Stepwise changes to an antibody Fv against a bacterial TIR domain protein

The target is a Toll/interleukin-1 receptor (TIR) domain-containing protein from a Verrucomicrobiota bacterium. Its sequence, which may cover only one domain, is: MKVYISHAWQDAALCSVLAKGLQGEGLQVWLPQYEIYPGDNWAEKVAQALNESAAMVLLLTPAALNSPNVQWELGFALGNIAYEHRVISVLVGSEEKVPLAGLPGVLRRLPFIRIAGAAEIEQAVQHICHSLAAAA

The site combines exposed loops with helical surface rich in aromatic side chains. The binder is an antibody Fv whose starting sequence is: VH: QVQLQQSGAELVRPGASVTLSCKASGYNFTSSDMHWVKQTPVHGLEWIGTIYPKKGVTAYNQKFKGKAILTAGKSSSTAYMELRSLTSEDSAVYYCTGSHDGRIYWGQGTLVTVSA VL: DVVMTQTPLSLPVSLGDQASISCRSSQSLLLKKGINALHWYLQKPGQSPNLLIYKGSERASGVPDRFSGSGSGTDFTLKISRVEAEDLGVYFCSQAMGIDLTFGGGTKLEIK

Backbone model:
Amino acid sequence: MKVYISHAWQDAALCSVLAKGLQGEGLQVWLPQYEIYPGDNWAEKVAQALNESAAMVLLLTPAALNSPNVQWELGFALGNIAYEHRVISVLVGSEEKVPLAGLPGVLRRLPFIRIAGAAEIEQAVQHICHSLAAAA
Amino acid sequence: QVQLQQSGAELVRPGASVTLSCKASGYNFTSSDMHWVKQTPVHGLEWIGTIYPKKGVTAYNQKFKGKAILTAGKSSSTAYMELRSLTSEDSAVYYCTGSHDGRIYWGQGTLVTVSA
Amino acid sequence: DVVMTQTPLSLPVSLGDQASISCRSSQSLLLKKGINALHWYLQKPGQSPNLLIYKGSERASGVPDRFSGSGSGTDFTLKISRVEAEDLGVYFCSQAMGIDLTFGGGTKLEIK
Repeated sequence: MKVYISHAWQDAALCSVLAKGLQGEGLQVWLPQYEIYPGDNWAEKVAQALNESAAMVLLLTPAALNSPNVQWELGFALGNIAYEHRVISVLVGSEEKVPLAGLPGVLRRLPFIRIAGAAEIEQAVQHICHSLAAAA
Repeated sequence: QVQLQQSGAELVRPGASVTLSCKASGYNFTSSDMHWVKQTPVHGLEWIGTIYPKKGVTAYNQKFKGKAILTAGKSSSTAYMELRSLTSEDSAVYYCTGSHDGRIYWGQGTLVTVSA
Repeated sequence: DVVMTQTPLSLPVSLGDQASISCRSSQSLLLKKGINALHWYLQKPGQSPNLLIYKGSERASGVPDRFSGSGSGTDFTLKISRVEAEDLGVYFCSQAMGIDLTFGGGTKLEIK
């Protein structure tokens, strides 16, 4: 089972910790910054990866809120109505820094978890795994 | 052969809007991202935003949110950028650019001059 | 996000000299399989940017072998082994790791 992790460049270290945790649960992880090469068709690569993935994990930090890559990837996923229920949000930081009200309305109604940072990554891993099992 | 042909130079007044076009040929336009770039002497080359024409999905540089609106005509293989509420700071050369088959292509540029 | 820093800003040379331009990224541009997400462009007067080097070191079609790109991760160099008159213009590096494009500030190559 594969998951797509949408994340900002600034969050590469946090994303690596999350990815390792998910891999420890037997999941495959697809990361756009390591799978898409210069000259590739970005949209085709993302489309293929989402089709092969059970969900998009949205790693939302203060940096991710302003990330063009995260913005594009999320818009691409939500543009497919079959996929809008396959977005799992992981909010990282306080409500003041990563406000729930700043998310698109469809995501506010979907399962999410808030963590303080890398020290709580196992909570995010368990939430993601539970969400995937519930959708089966 | 891939070609990106941009619309001609624009002379516009402050407060107006203008729409620039970029017509693509020689590749599958609808299935490829198209980027827009602003060039000025002060800031050099600045990415404005990107559109995926097939689904109309866009992403913008935060600096240009609300200033630029990207759209695409799939049947005409043409990308569009509307620049709103023009000021003298919007005077620039604007490029469209994209990639196909491992190569990168640029339009010839469109000069926009905002003059009172 | 990614900041691209070019040096020098202006590079006066004589014909036949070697030229060297540096580009530094605030984040590693190194991808899997040793591929670097960095391009070099030349913009001649009155023209759009033209690709010279992609993936850090691969010459684009039709680019003379006097142009070479090297470096990895955060530090990249463009070299011109023997500058010719047609090499005049502004050189840009750019990162290509995402949907956004980030460019260096440019290096103007000037013939003395």

Binder residues carry H: for the heavy chain or L: for the light chain, and target residues have no prefix. Numbering runs sequentially along each chain and follows no antibody scheme. The site includes W9, a loop from I36 to N41, and helical residues around Y34, W42 and W72. All structures here are predicted, and the outcomes are scores computed from them, not measurements. Each mutant is made from and compared with the incumbent, the best design so far.

The first mutant combines H:R103→I with L:I99→L, and it scores below the starting design. H:103, in CDR-H3, makes no lasting contact with either side chain. In CDR-L3, L:I99 rests against W42, P68, N69 and W72, and its backbone hydrogen-bonds to N69. Leucine keeps that bond and both tryptophans but loses the packing against P68 and N69. Moving the branch point outward may spoil the fit, although the heavy-chain change could also contribute. Neither change is kept.

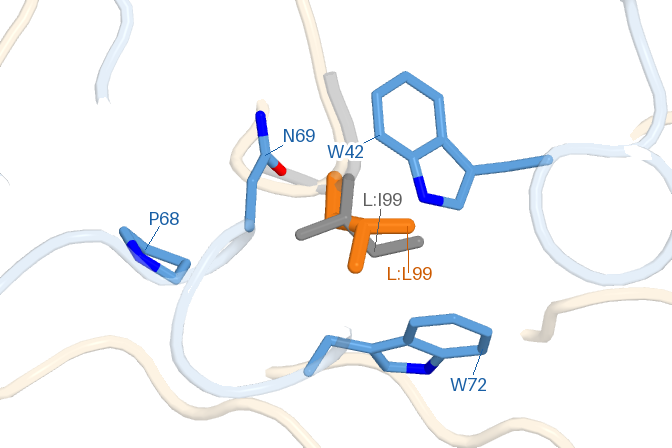
L:I99→L beside W42, P68, N69 and W72, with the old side chain in gray, the new one in orange and target residues in blue. Each close-up shows one of several predicted models, with close polar atoms joined by dashes; the discussion ignores those that don't recur across predictions.

With H:T50→I and H:G102→S, the next mutant scores above the starting design and becomes the incumbent. H:T50, in CDR-H2, has no stable contact, whereas isoleucine reaches W72. Replacing a hydroxyl with a larger hydrocarbon group plausibly suits the broad indole ring. H:D33 also comes to lie against W72, while L:A96 leaves P38. In CDR-H3, serine only grazes G39, as glycine does. The contacts point toward the isoleucine, but the effects cannot be separated.

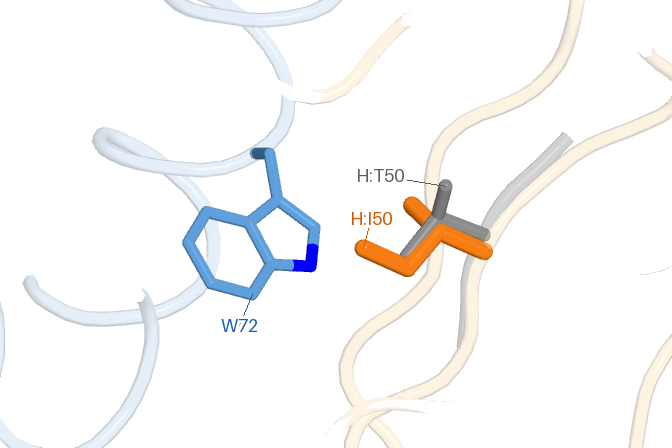
H:T50→I beside target residue W72.

Changing L:K32→F and L:K33→W gives a mutant that is far inferior by the score. In the incumbent's CDR-L1, L:K32 lies along Y34 and Y37, and L:K33 brushes Y37. The mutant cannot be placed reliably on the target, so its contacts are unknown. Aromatic rings can pair well with tyrosines, but here their bulk, or the loss of two flexible, charged side chains, may disturb the loop. The lysines stay.

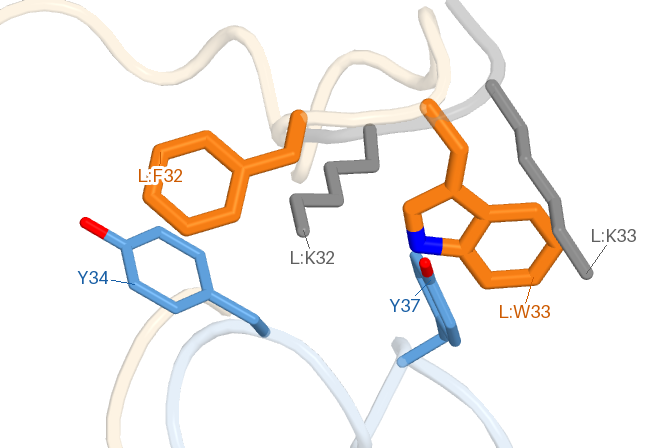
L:K32→F and L:K33→W near Y34 and Y37, with the mutant laid onto the incumbent's pose.

The pair L:K33→S and L:Y54→N scores below the incumbent and is dropped. Although L:Y54 is a framework residue, it hydrogen-bonds to the backbone of P38 and G39. Asparagine is also polar but is probably too short to reach, and it holds no contact. Serine at L:33 settles against Y37, yet L:K32 loses that ring and L:K55 loses P38. A looser hold on the target loop is a reasonable explanation.

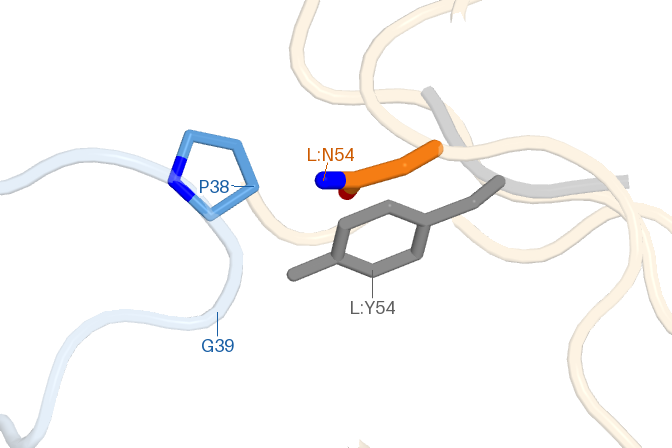
L:Y54→N beside target residues P38 and G39.

A mutant carrying H:I50→L and L:D100→Y scores far below the incumbent. Locally, little differs: leucine still meets W72, and tyrosine in CDR-L3 meets P68 as aspartate does. Elsewhere, however, H:D33 loses its hydrogen bond to the A43 backbone, and the L:I99 backbone loses its bond to N69. The new shapes may shift the Fv enough to break these bonds, which depend closely on distance and angle. Both changes are discarded.

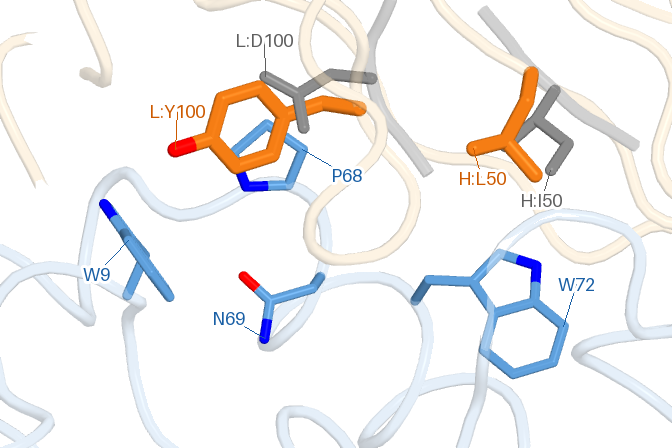
L:D100→Y and H:I50→L with W9, P68, N69 and W72.

Next come H:S31→T and L:I99→A, and this mutant is superior by the score. In CDR-H1, threonine keeps serine's backbone hydrogen bond to N41 and, with an extra methyl group, also touches E44. Alanine at L:99 gives up W72 but retains W42, P68 and N69, including the backbone bond.

The heavy chain's contacts shift as well. H:D33 gains a hydrogen bond to the W42 backbone and contact with A43, and H:Y52 gains E44. Meanwhile H:D33 and H:I50 ease away from W72, and H:Y52 from F76. The Fv may be settling closer to the helix that begins at W42. Both changes pass into the new incumbent.

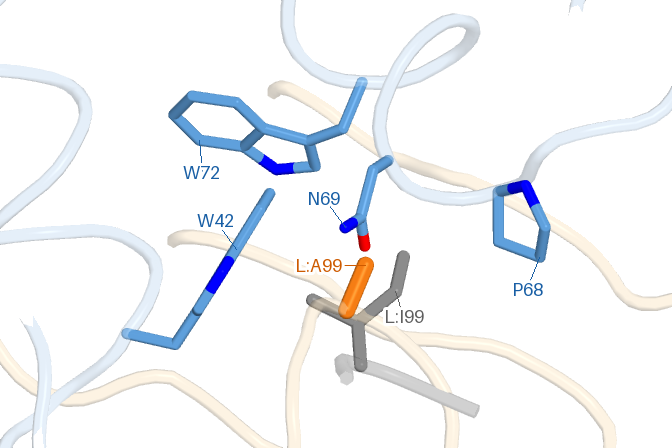
L:I99→A among W42, P68, N69 and W72.

H:K54→N together with H:S102→H scores about level with the incumbent. Asparagine loses the lysine's faint contact with E44. Histidine skims P38, G39 and D40, where serine skims only G39, but it sits firmly against none of them. H:D33 gains a bond to the E44 backbone, while H:Y52 loses a hydrogen bond to E44 and L:K32 loses contact with Y37. The gains and losses may cancel, and the incumbent remains.

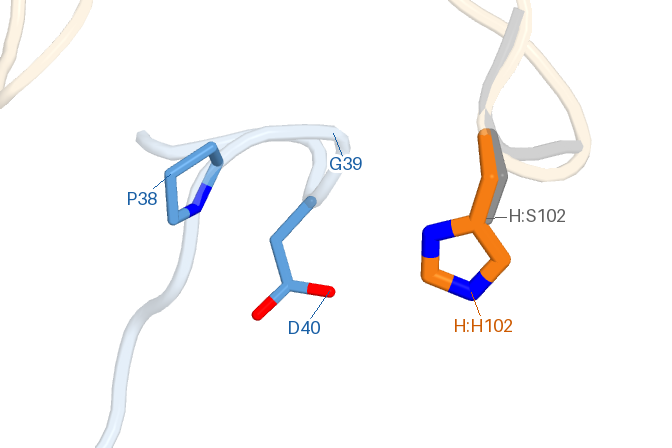
H:S102→H near P38, G39 and D40.

The mutant with H:I50→T and L:K33→D is far inferior by the score and is set aside. In the incumbent, H:I50 only lightly touches W42 and W72, as L:K33 does Y37. No dependable arrangement is predicted for the mutant complex, and such slight starting contacts do not explain so large a fall. Lost hydrophobic bulk at H:50, the charge reversal in CDR-L1, or both could be responsible.

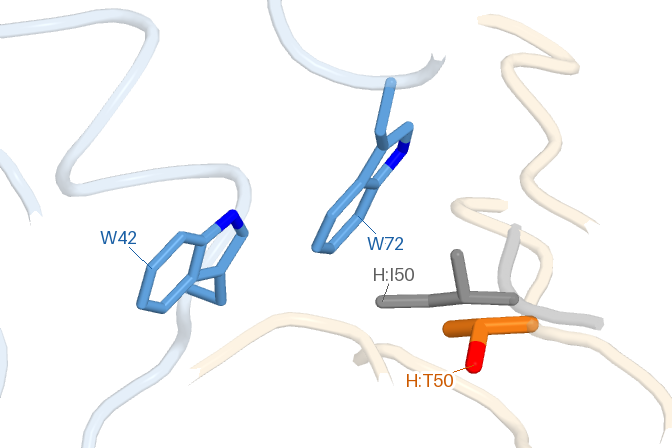
H:I50→T with target residues W42 and W72.

Combining L:Y54→R with L:G98→S yields a mutant that scores below the incumbent. L:Y54 lies against P38 and hydrogen-bonds to its backbone. Arginine, despite its length, makes no persistent contact, which suggests that the rigid ring matters as well as reach. Serine at L:98 remains, like glycine, at the fringe of W42 and N69. L:M97 gains W9, but L:A99 loses its backbone bond to N69 and L:K32 loses Y37. Removing glycine may restrict the CDR-L3 backbone. Neither change is retained.

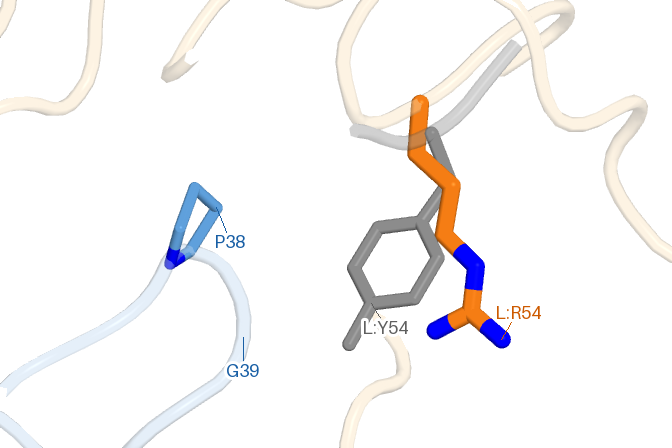
L:Y54→R beside target residues P38 and G39.

When H:S99→I is paired with L:G34→D, the mutant scores above the incumbent and replaces it. In CDR-H3, H:S99 makes only glancing contact with G39 and D40. Isoleucine sits against G39, and its backbone hydrogen-bonds to N41. Because glycine has no side chain, G39 leaves exposed backbone that a hydrophobic group can plausibly cover. H:D33 also gains a bond to the E44 backbone. L:34 has no regular contact before or after, though an indirect contribution remains possible.

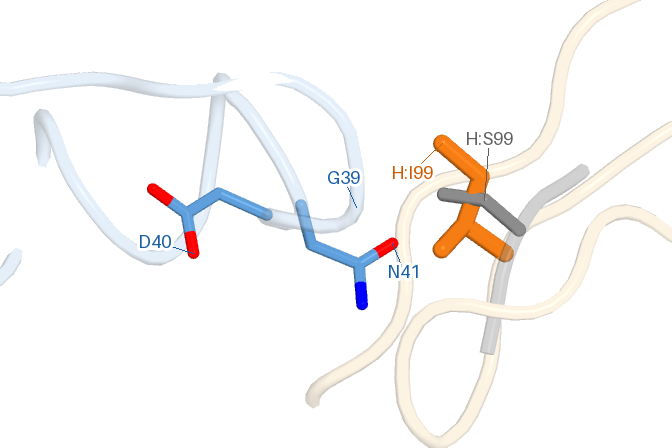
H:S99→I alongside G39, D40 and N41.

The changes H:I99→S and L:A99→L leave the mutant scoring far below the incumbent. Serine still meets G39 and bonds to the D40 backbone, but the bond to N41 disappears. H:D33 also loses its hold on N41 and its bond to the E44 backbone. Leucine at L:99 presses against W42, N69 and W72 but gives up P68 and the backbone bond to N69.

New hydrogen bonds from H:T31 to N41 and L:K32 to Y37, and contact between L:H39 and P38, evidently do not compensate. Leucine at L:99 again accompanies a lower score, though again with a second change. The incumbent stands.

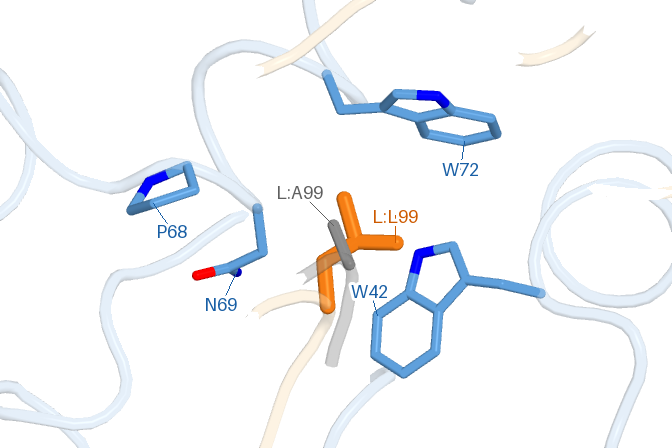
L:A99→L among W42, P68, N69 and W72.

A mutant bearing H:I99→Y and L:H39→L is inferior by the score. Tyrosine covers G39 and hydrogen-bonds to its backbone, but the bond to N41 seen with isoleucine is absent. Leucine at L:39 loses histidine's slight contact with P38, and L:K32 trades contact with Y34 for a hydrogen bond to Y37. Since neither serine nor tyrosine at H:99 supports the N41 bond, the β-branched isoleucine may help position the backbone. Both changes are dropped.

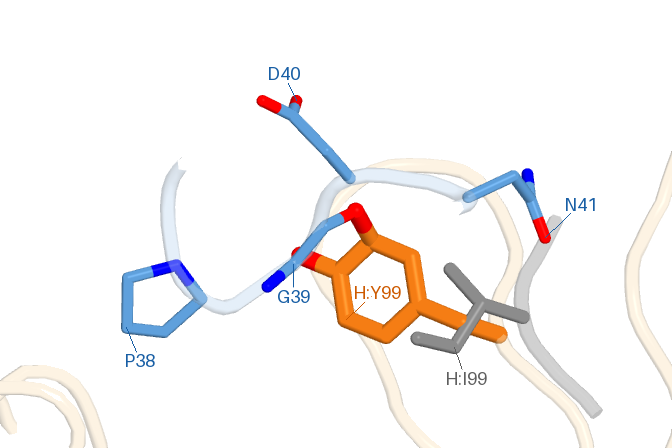
H:I99→Y alongside P38, G39, D40 and N41.

With H:Y52→F and L:L31→I, the mutant scores far below the incumbent. Phenylalanine keeps tyrosine's contacts with A43, E44, A47 and W72, and isoleucine keeps leucine's with Y37 and P38, so the direct contacts do not explain the result. The losses lie elsewhere: H:D33 no longer rests on N41 or bonds to the E44 backbone, and H:I99 loses its bond to N41. The missing hydroxyl or the altered branching may displace neighbouring loops. Neither change is adopted.

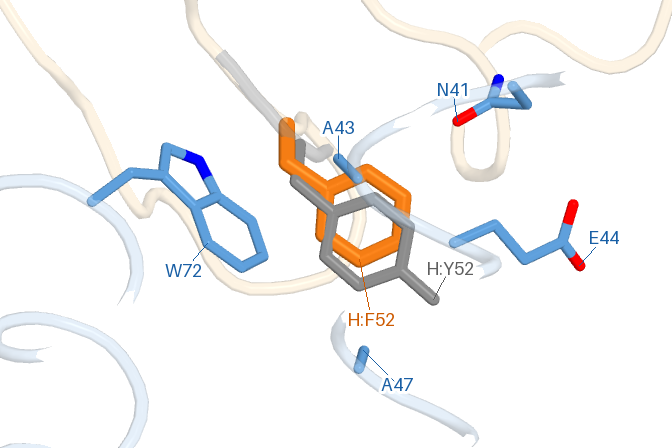
H:Y52→F with N41, A43, E44, A47 and W72.

H:T31→H with H:S102→N is roughly equal to the incumbent by the score. Histidine keeps threonine's contact with E44 and adds a hydrogen bond to it, while asparagine fits more closely against G39 than serine does. L:K32, however, loses Y34. New polar contacts must repay the cost of displacing water, which may be why these bring no clear benefit. The incumbent is unchanged.

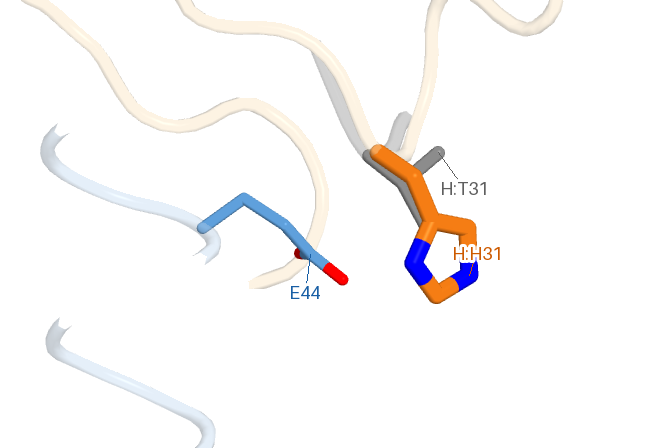
H:T31→H beside target residue E44.

The best design overall carries H:S31→T, H:T50→I, H:S99→I, H:G102→S, L:G34→D and L:I99→A. It scores far above the starting design, and its interface is predicted with confidence. Its sequence is: VH: QVQLQQSGAELVRPGASVTLSCKASGYNFTTSDMHWVKQTPVHGLEWIGIIYPKKGVTAYNQKFKGKAILTAGKSSSTAYMELRSLTSEDSAVYYCTGIHDSRIYWGQGTLVTVSA VL: DVVMTQTPLSLPVSLGDQASISCRSSQSLLLKKDINALHWYLQKPGQSPNLLIYKGSERASGVPDRFSGSGSGTDFTLKISRVEAEDLGVYFCSQAMGADLTFGGGTKLEIK

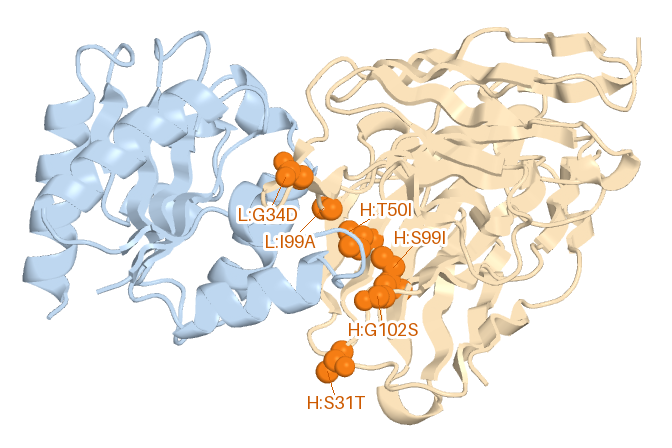
The whole final complex, with the target in pale blue, the binder in pale orange and side chains that differ from the start as orange spheres.

The predictions favor a binder that holds the target's backbone from P38 to E44 while covering the surface around P68 and W72. Because the changes come in pairs, preferences at single positions remain inferences. On the heavy chain, H:D33 hydrogen-bonds to the backbone of W42, A43 and E44, a suitable role for a carboxylate at the start of a helix. Isoleucine is favored at H:99, against G39 and N41, and at H:50, near the tryptophans. H:Y52 and H:V57 cover the helical surface, while H:31 and H:102 tolerate several polar side chains.

On the light chain, the predictions favor a small residue at L:99 that keeps both P68 and the backbone bond to N69. They also favor tyrosine at L:54 beside P38, and L:L31, L:K32 and L:K33 near Y34 and Y37. They disfavor leucine at L:99 or H:50, a pair of aromatics in place of the CDR-L1 lysines, and even conservative changes that preserve local packing while costing hydrogen bonds elsewhere in the interface.